# Reading the interface between a minibinder and Mini-ribonuclease 3

The binder covers a varied surface on Mini-ribonuclease 3, an RNA-cleaving enzyme from Cyanophyceae. Several target helices present hydrophobic and aromatic side chains alongside acidic ones, and a neighboring loop is rich in arginine and lysine. The structures and binding effects described here come from prediction, not measurement.

Target sequence: MPLEGLLCPTQGLAQYSEQQLRSLSPLALAYIGDAVFELFVRSRLLWPPQQVRTFHRQVVSHVRAEQQAQYLECLQPYLSAAEKDILRRARNAASGRKVRASLRDYRQATALEALLGYLYLTDAQRLIEILSYLPITPEVIPAEATQP

Starting 86-residue minibinder: SEELRRLLYELARKVERRFGVRDPRDKEALETALFNIADGLARGTSKFVLASLMSERDAAEVFDLVRIAAKEGDYREAREYIRSPN

The binder's third helix and the loop before it meet target residues including L27, Y31, D34 and E113. Its fourth and fifth helices reach L103, Y106 and the basic loop that carries R97, K98 and R100. Each mutant makes one substitution in the best design so far and is compared with that design.

## 1. F63K

Binder F63, in the fourth helix, rests against target Y106. Replacing it with lysine likely disfavors complex formation, and by a wide margin.

The mutant has no reliable bound model, so its contacts cannot be read. A flexible, charged chain is probably a poor substitute for an aromatic ring against tyrosine. F63 stays.

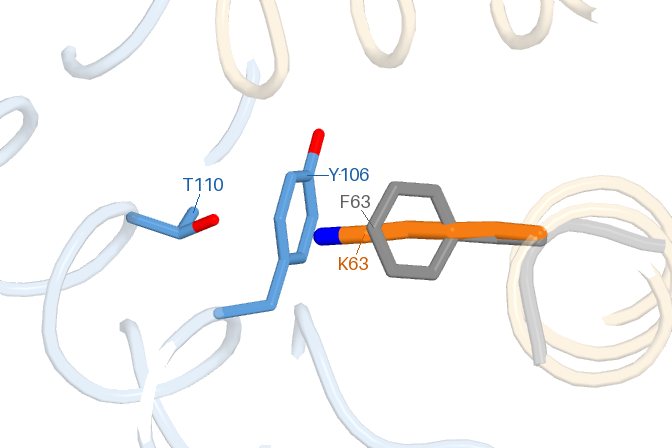
F63K beside target Y106 and T110, with the old side chain in gray, the new one in orange and target residues in blue. Dashes in these pictures mark polar contacts in a single prediction; a bond that most other predictions lack is treated as absent in the text.

## 2. E56M

Binder E56, also in the fourth helix, hydrogen-bonds to target S25 and touches L27. Swap in methionine and the design ends up a much weaker binder in the prediction.

No trustworthy placement on the target emerges. Methionine has similar reach but no charge, which suggests that this site prefers a strongly polar group. E56 stays.

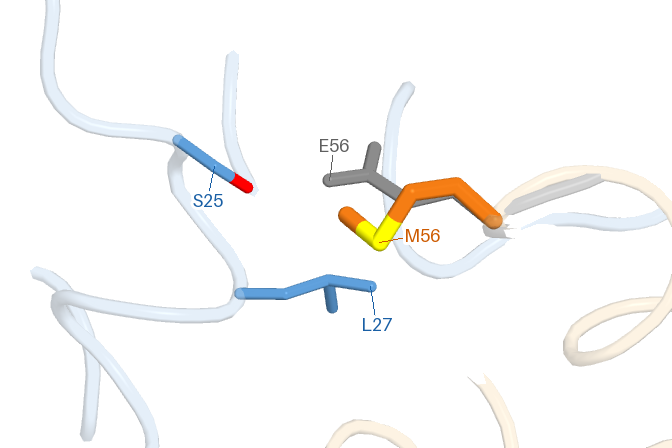
E56M with target S25 and L27.

## 3. K47L

In the third helix, binder K47 lies against target L27, A94 and Y106 and hydrogen-bonds to the A94 backbone. The leucine mutant is predicted to perform better than the starting design.

L47 keeps the contacts with L27 and A94. Elsewhere, binder A60 now meets target S95, while binder E61 touches G96 and hydrogen-bonds to the R97 backbone. Leucine plausibly suits these nonpolar neighbors because it covers them without pulling a charge out of water. K47L is carried forward.

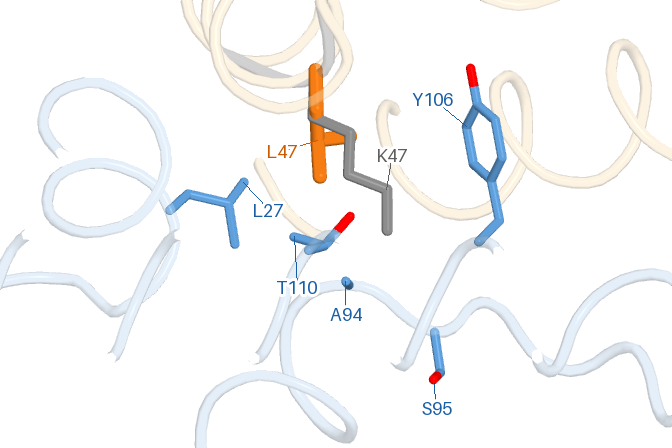
K47L among target L27, A94, S95 and Y106.

## 4. E72L

Binder E72, in the fourth helix, forms a salt bridge with target R100 and a hydrogen bond with S102. With leucine here, predicted binding worsens sharply.

The complex cannot be modelled with confidence. Leucine can make neither polar interaction, which probably explains the loss. E72 stays.

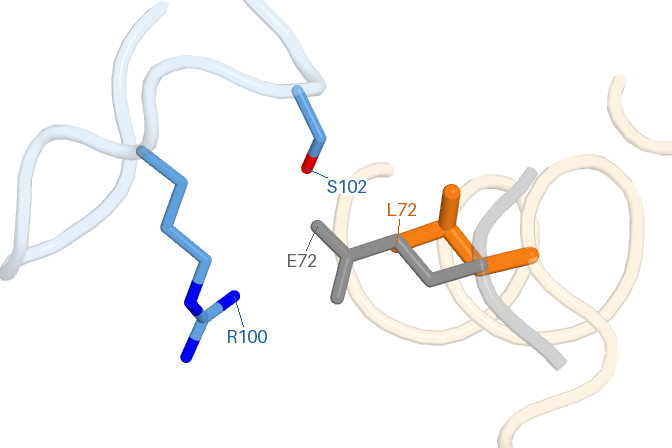
E72L with target R100 and S102.

## 5. E77D

Binder E77, in the fifth helix, lies against target K98 and forms salt bridges with K98 and R100. Introduced here, aspartate is a predicted improvement for binding.

D77 makes the same contacts, so they do not explain the gain. A side chain shorter by one methylene may have less freedom to lose on binding. E77D is carried forward.

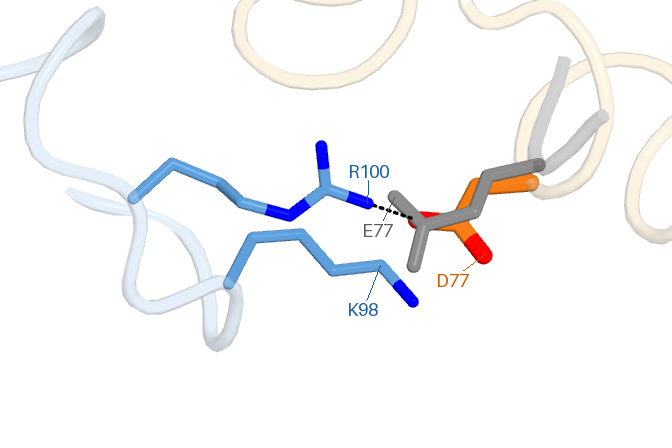
E77D with target K98 and R100.

## 6. R43P

In the best design so far, binder R43 opens the third helix. It touches target A65 and A109, hydrogen-bonds to Q68 and the V63 backbone, and forms a salt bridge with E113. Proline in its place likely favors complex formation.

P43 simply rests on A109 and E113. Proline is often comfortable at the start of a helix, and fixing the backbone there may be worth more than arginine's polar bonds, which must compete with water. R43P is carried forward.

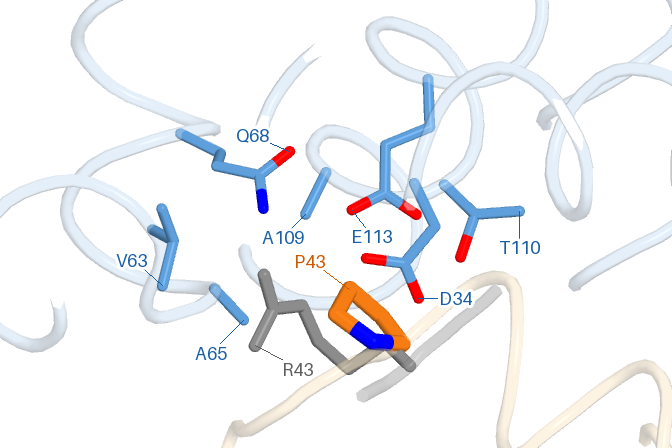
R43P among target V63, A65, Q68, A109 and E113.

## 7. F48R

Binder F48, in the third helix, sits against target A28 and Y31. Swap in arginine and the design is expected to bind far more weakly.

There is no dependable bound structure to inspect. The alanine and tyrosine offer a largely nonpolar surface, which presumably suits a phenyl ring much better than a charge. F48 stays.

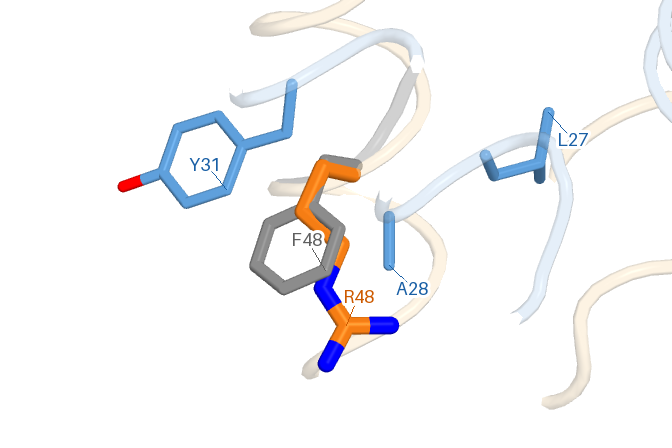
F48R with target L27, A28 and Y31.

## 8. A51E

Binder A51, further along the third helix, only grazes target L27. The glutamate mutant is predicted to perform far worse than the best design so far.

E51 presses on L27, and binder L47 gains contact with target Y106. However, binder E56 loses its hold on S25 and L27, and binder A60 leaves S95. The larger acid may crowd the interface and repel E56, so a residue with little contact can still matter by being small. A51 stays.

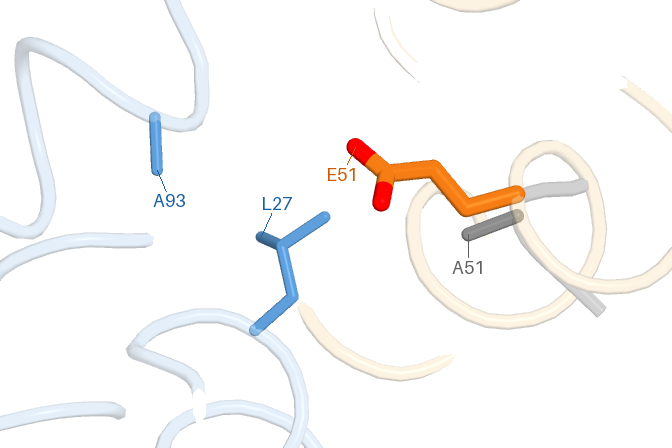
A51E with target L27 and A93.

## 9. E56H

Histidine now replaces binder E56, the partner of target S25 and L27. Computed binding worsens.

H56 still touches L27 but lacks the bond to S25, and binder E61 loses its contacts with target G96 and R97. Histidine is mostly neutral, so, as with methionine, the absence of charge may matter more than any particular contact. E56 stays.

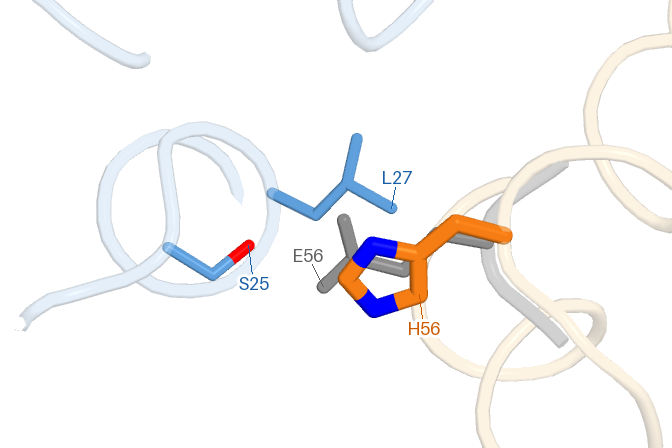
E56H with target S25 and L27.

## 10. R67V

Binder R67, in the fourth helix, forms a salt bridge with target E66 and lies against L103 and Y106. Introduced into this binder, valine is an improvement for modelled binding.

V67 gives up the salt bridge but keeps both packing partners. Binder K71 now reaches target Y106, while binder P43 slips off A109. The useful part of arginine here may have been its hydrocarbon stem, a role that valine fills more compactly. R67V is carried forward.

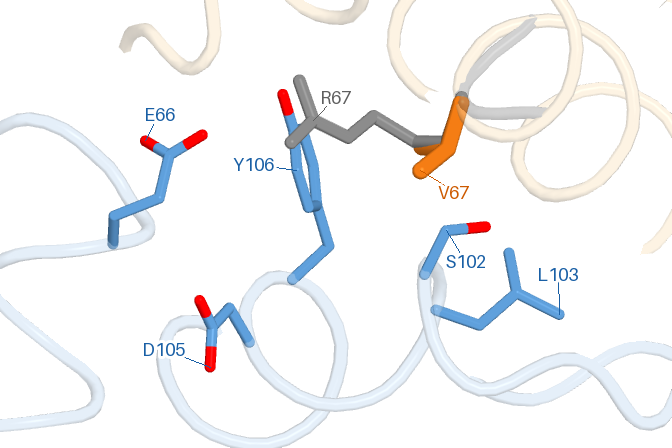
R67V with target E66, L103 and Y106.

## 11. D77W

Binder D77 pairs with the positive charges of target K98 and R100. Changing it to tryptophan likely disfavors complex formation.

W77 finds no lasting contact with the target, and binder E61 disengages from G96 and R97. The bulky ring probably fits poorly beside the basic loop. D77 stays.

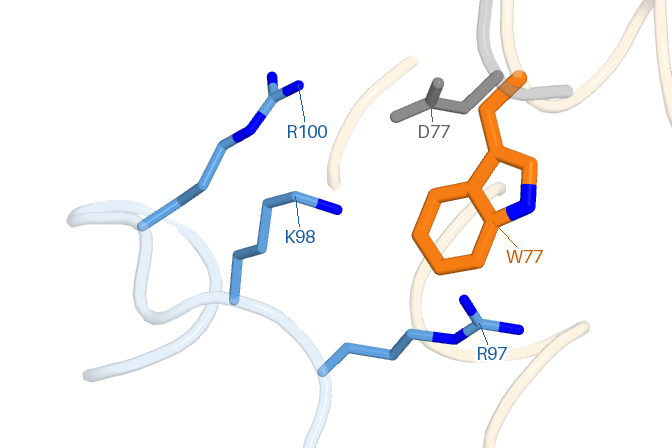
D77W with target R97, K98 and R100.

## 12. G44A

Binder G44, early in the third helix, hydrogen-bonds through its backbone to target E113. Swap in alanine and the predicted result is a weaker binder.

A44 touches target A30 and E113, but the hydrogen bond is gone. Binder P43 also leaves E113, and binder T45 loses its backbone bond to D34. Even a methyl group appears to keep this backbone from approaching closely enough. G44 stays.

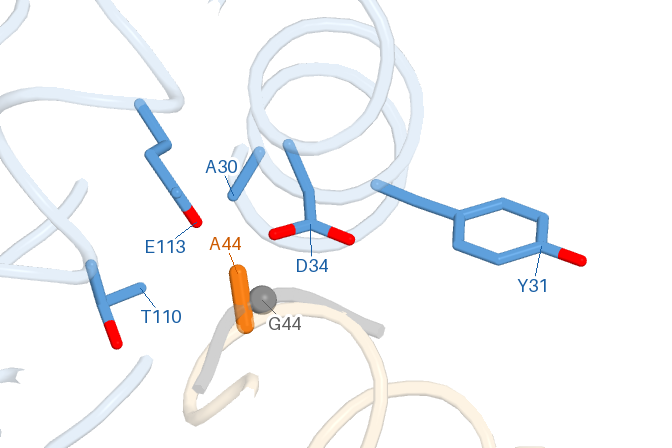
G44A among target A30, Y31, D34 and E113.

## 13. E56D

Aspartate shortens binder E56, which reaches target S25 and L27, while keeping its charge. This mutant is predicted to perform on par with the best design so far.

D56 touches L27 without bonding to S25, and binder K71 gains a hydrogen bond to target Y106. The S25 bond therefore seems dispensable, although the new bond could be compensating. With no clear gain, E56 stays.

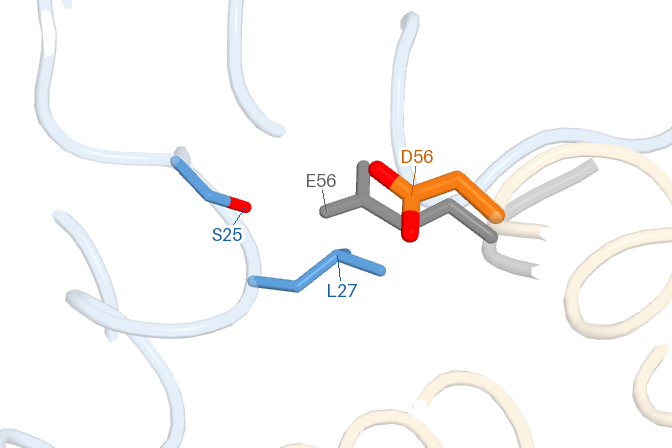
E56D with target S25 and L27.

## 14. A42G

Binder A42, in the loop before the third helix, just brushes target D34. With glycine here, predicted binding holds.

G42 lightly contacts D34 and E113. Binder P43 regains target A109, while binder T45 loses its backbone bond to D34. These changes may offset each other, and the methyl group itself seems to contribute little. A42 stays.

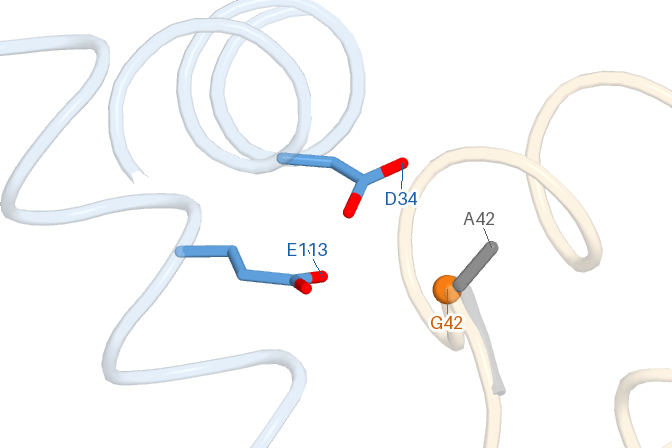
A42G with target D34 and E113.

## 15. D77T

Binder D77 forms salt bridges with target K98 and R100. Introduced in its place, threonine is a neutral change for computed binding.

T77 rests against K98 with neither salt bridge. Taken with glutamate and tryptophan, this suggests that a short side chain matters more here than a negative charge. D77 stays.

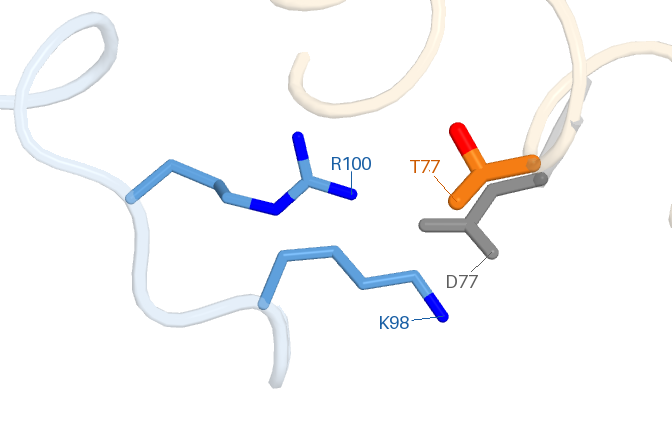
D77T with target K98 and R100.

## 16. I68Y

Binder I68, in the fourth helix, nestles among target K98, R100 and L103. Tyrosine at this position likely disfavors complex formation.

Y68 touches only R100. Binder E61 and D64 both stop packing against target G96, and D64 loses its bond to the K98 backbone. The long, flat ring probably cannot occupy the space that branched isoleucine fills, and so disturbs the fit along the loop. I68 stays.

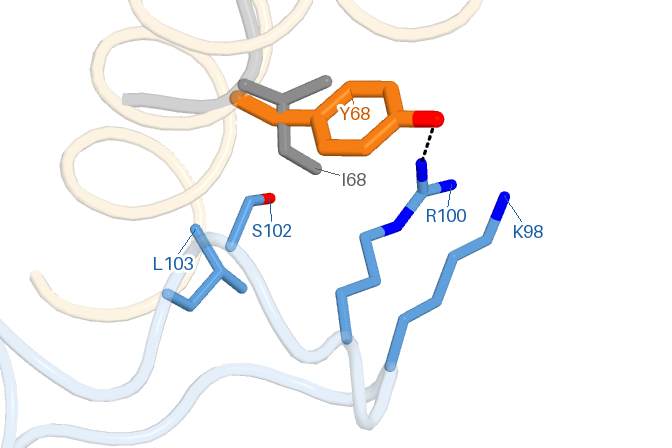
I68Y among target K98, R100, S102 and L103.

## 17. D64A

Binder D64, in the fourth helix, hydrogen-bonds to the backbone of target G96 and K98, packs against both and against L103, and forms a salt bridge with R107. Swap in alanine and the design is expected to bind more weakly.

A64 retains only L103, and binder E61 loses target G96 and R97. The carboxylate appears to anchor the target loop, helping its neighbor to engage as well. D64 stays.

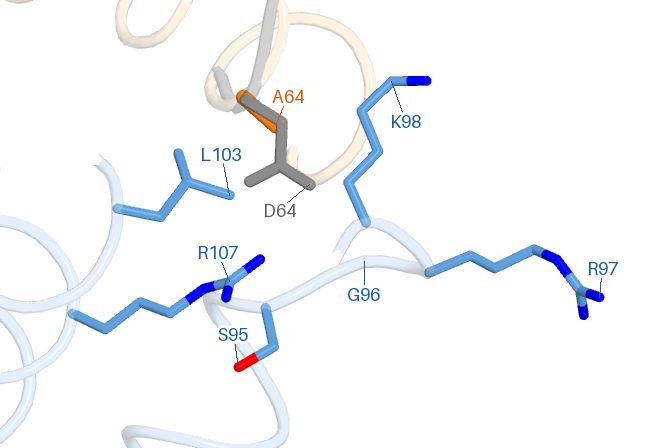
D64A among target G96, K98, L103 and R107.

## 18. E56R

Arginine reverses the charge of binder E56, next to target S25 and L27. In the prediction, this mutant performs about as well as the best design so far.

R56 turns to target A93, touching it and bonding to its backbone. Binder A60 loses S95, and binder E61 loses its G96 contact and its bond to the R97 backbone. Contacts alone do not sort the mutants at this position, but a preference for a charged residue of either sign would fit them all. E56 stays.

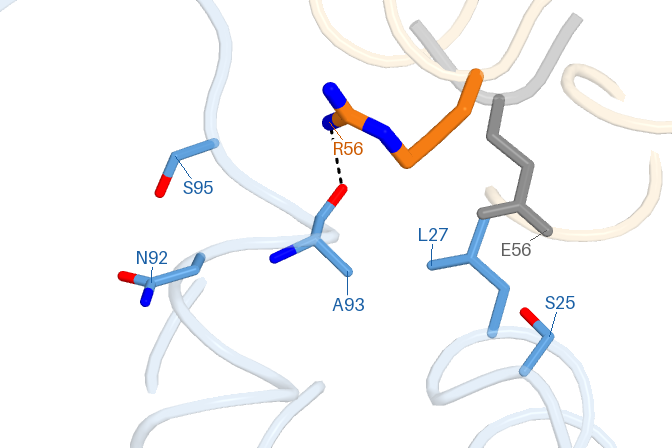
E56R with target S25, L27, A93 and S95.

## 19. G40W

Binder G40, in the loop before the third helix, makes a backbone-to-backbone hydrogen bond with target A65. With tryptophan here, modelled binding worsens.

W40 keeps that bond, lies against target R64, E66 and Y106, and hydrogen-bonds to the last two. These added contacts do not explain the result. The loop may need a backbone shape that glycine adopts more easily. G40 stays.

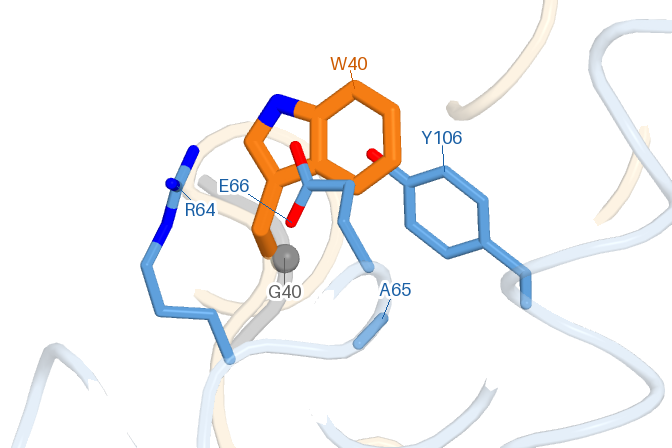
G40W among target R64, A65, E66 and Y106.

## The resulting design

The best design overall carries R43P, K47L, R67V and E77D. It is predicted to bind far better than the starting design, and its interface is modelled with confidence.

Final sequence: SEELRRLLYELARKVERRFGVRDPRDKEALETALFNIADGLAPGTSLFVLASLMSERDAAEVFDLVVIAAKEGDYRDAREYIRSPN

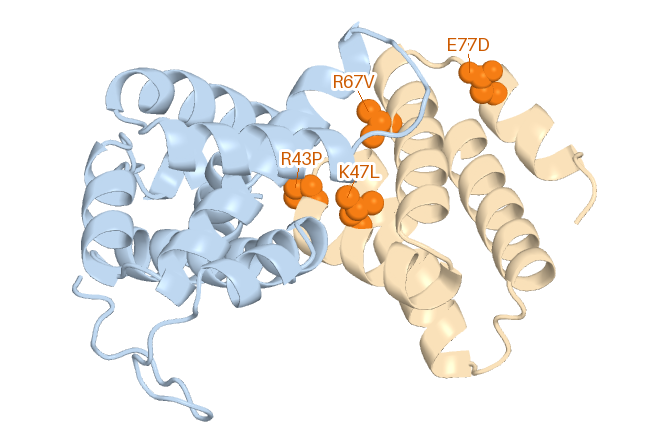
The whole final complex, with the target in pale blue, the binder in pale orange and the side chains that differ from the start as orange spheres.

## What this target wants from a binder

Against the target's nonpolar patches, the predictions favor hydrophobic binder residues: L47 on L27 and A94, F48 on A28 and Y31, F63 on Y106, and V67 on L103 and Y106. At each of these positions, the lysine or arginine alternative fares worse.

Around the basic loop, they favor acids at binder positions 64 and 72, with D64 holding the loop backbone and target R107, and E72 holding R100 and S102. Between them, branched I68 is preferred to tyrosine. Binder position 77 does best with a short polar residue, charged or not, while position 56 accepts either charge but fares worse with methionine or histidine.

Where the binder's backbone approaches target A65 and E113, the predictions favor glycine at positions 40 and 44 and proline at 43. They argue against adding bulk at those glycines or at 68 and 77, and against glutamate in place of the small A51. On this surface, a side chain that fits its space appears to be worth more than one that merely adds contacts.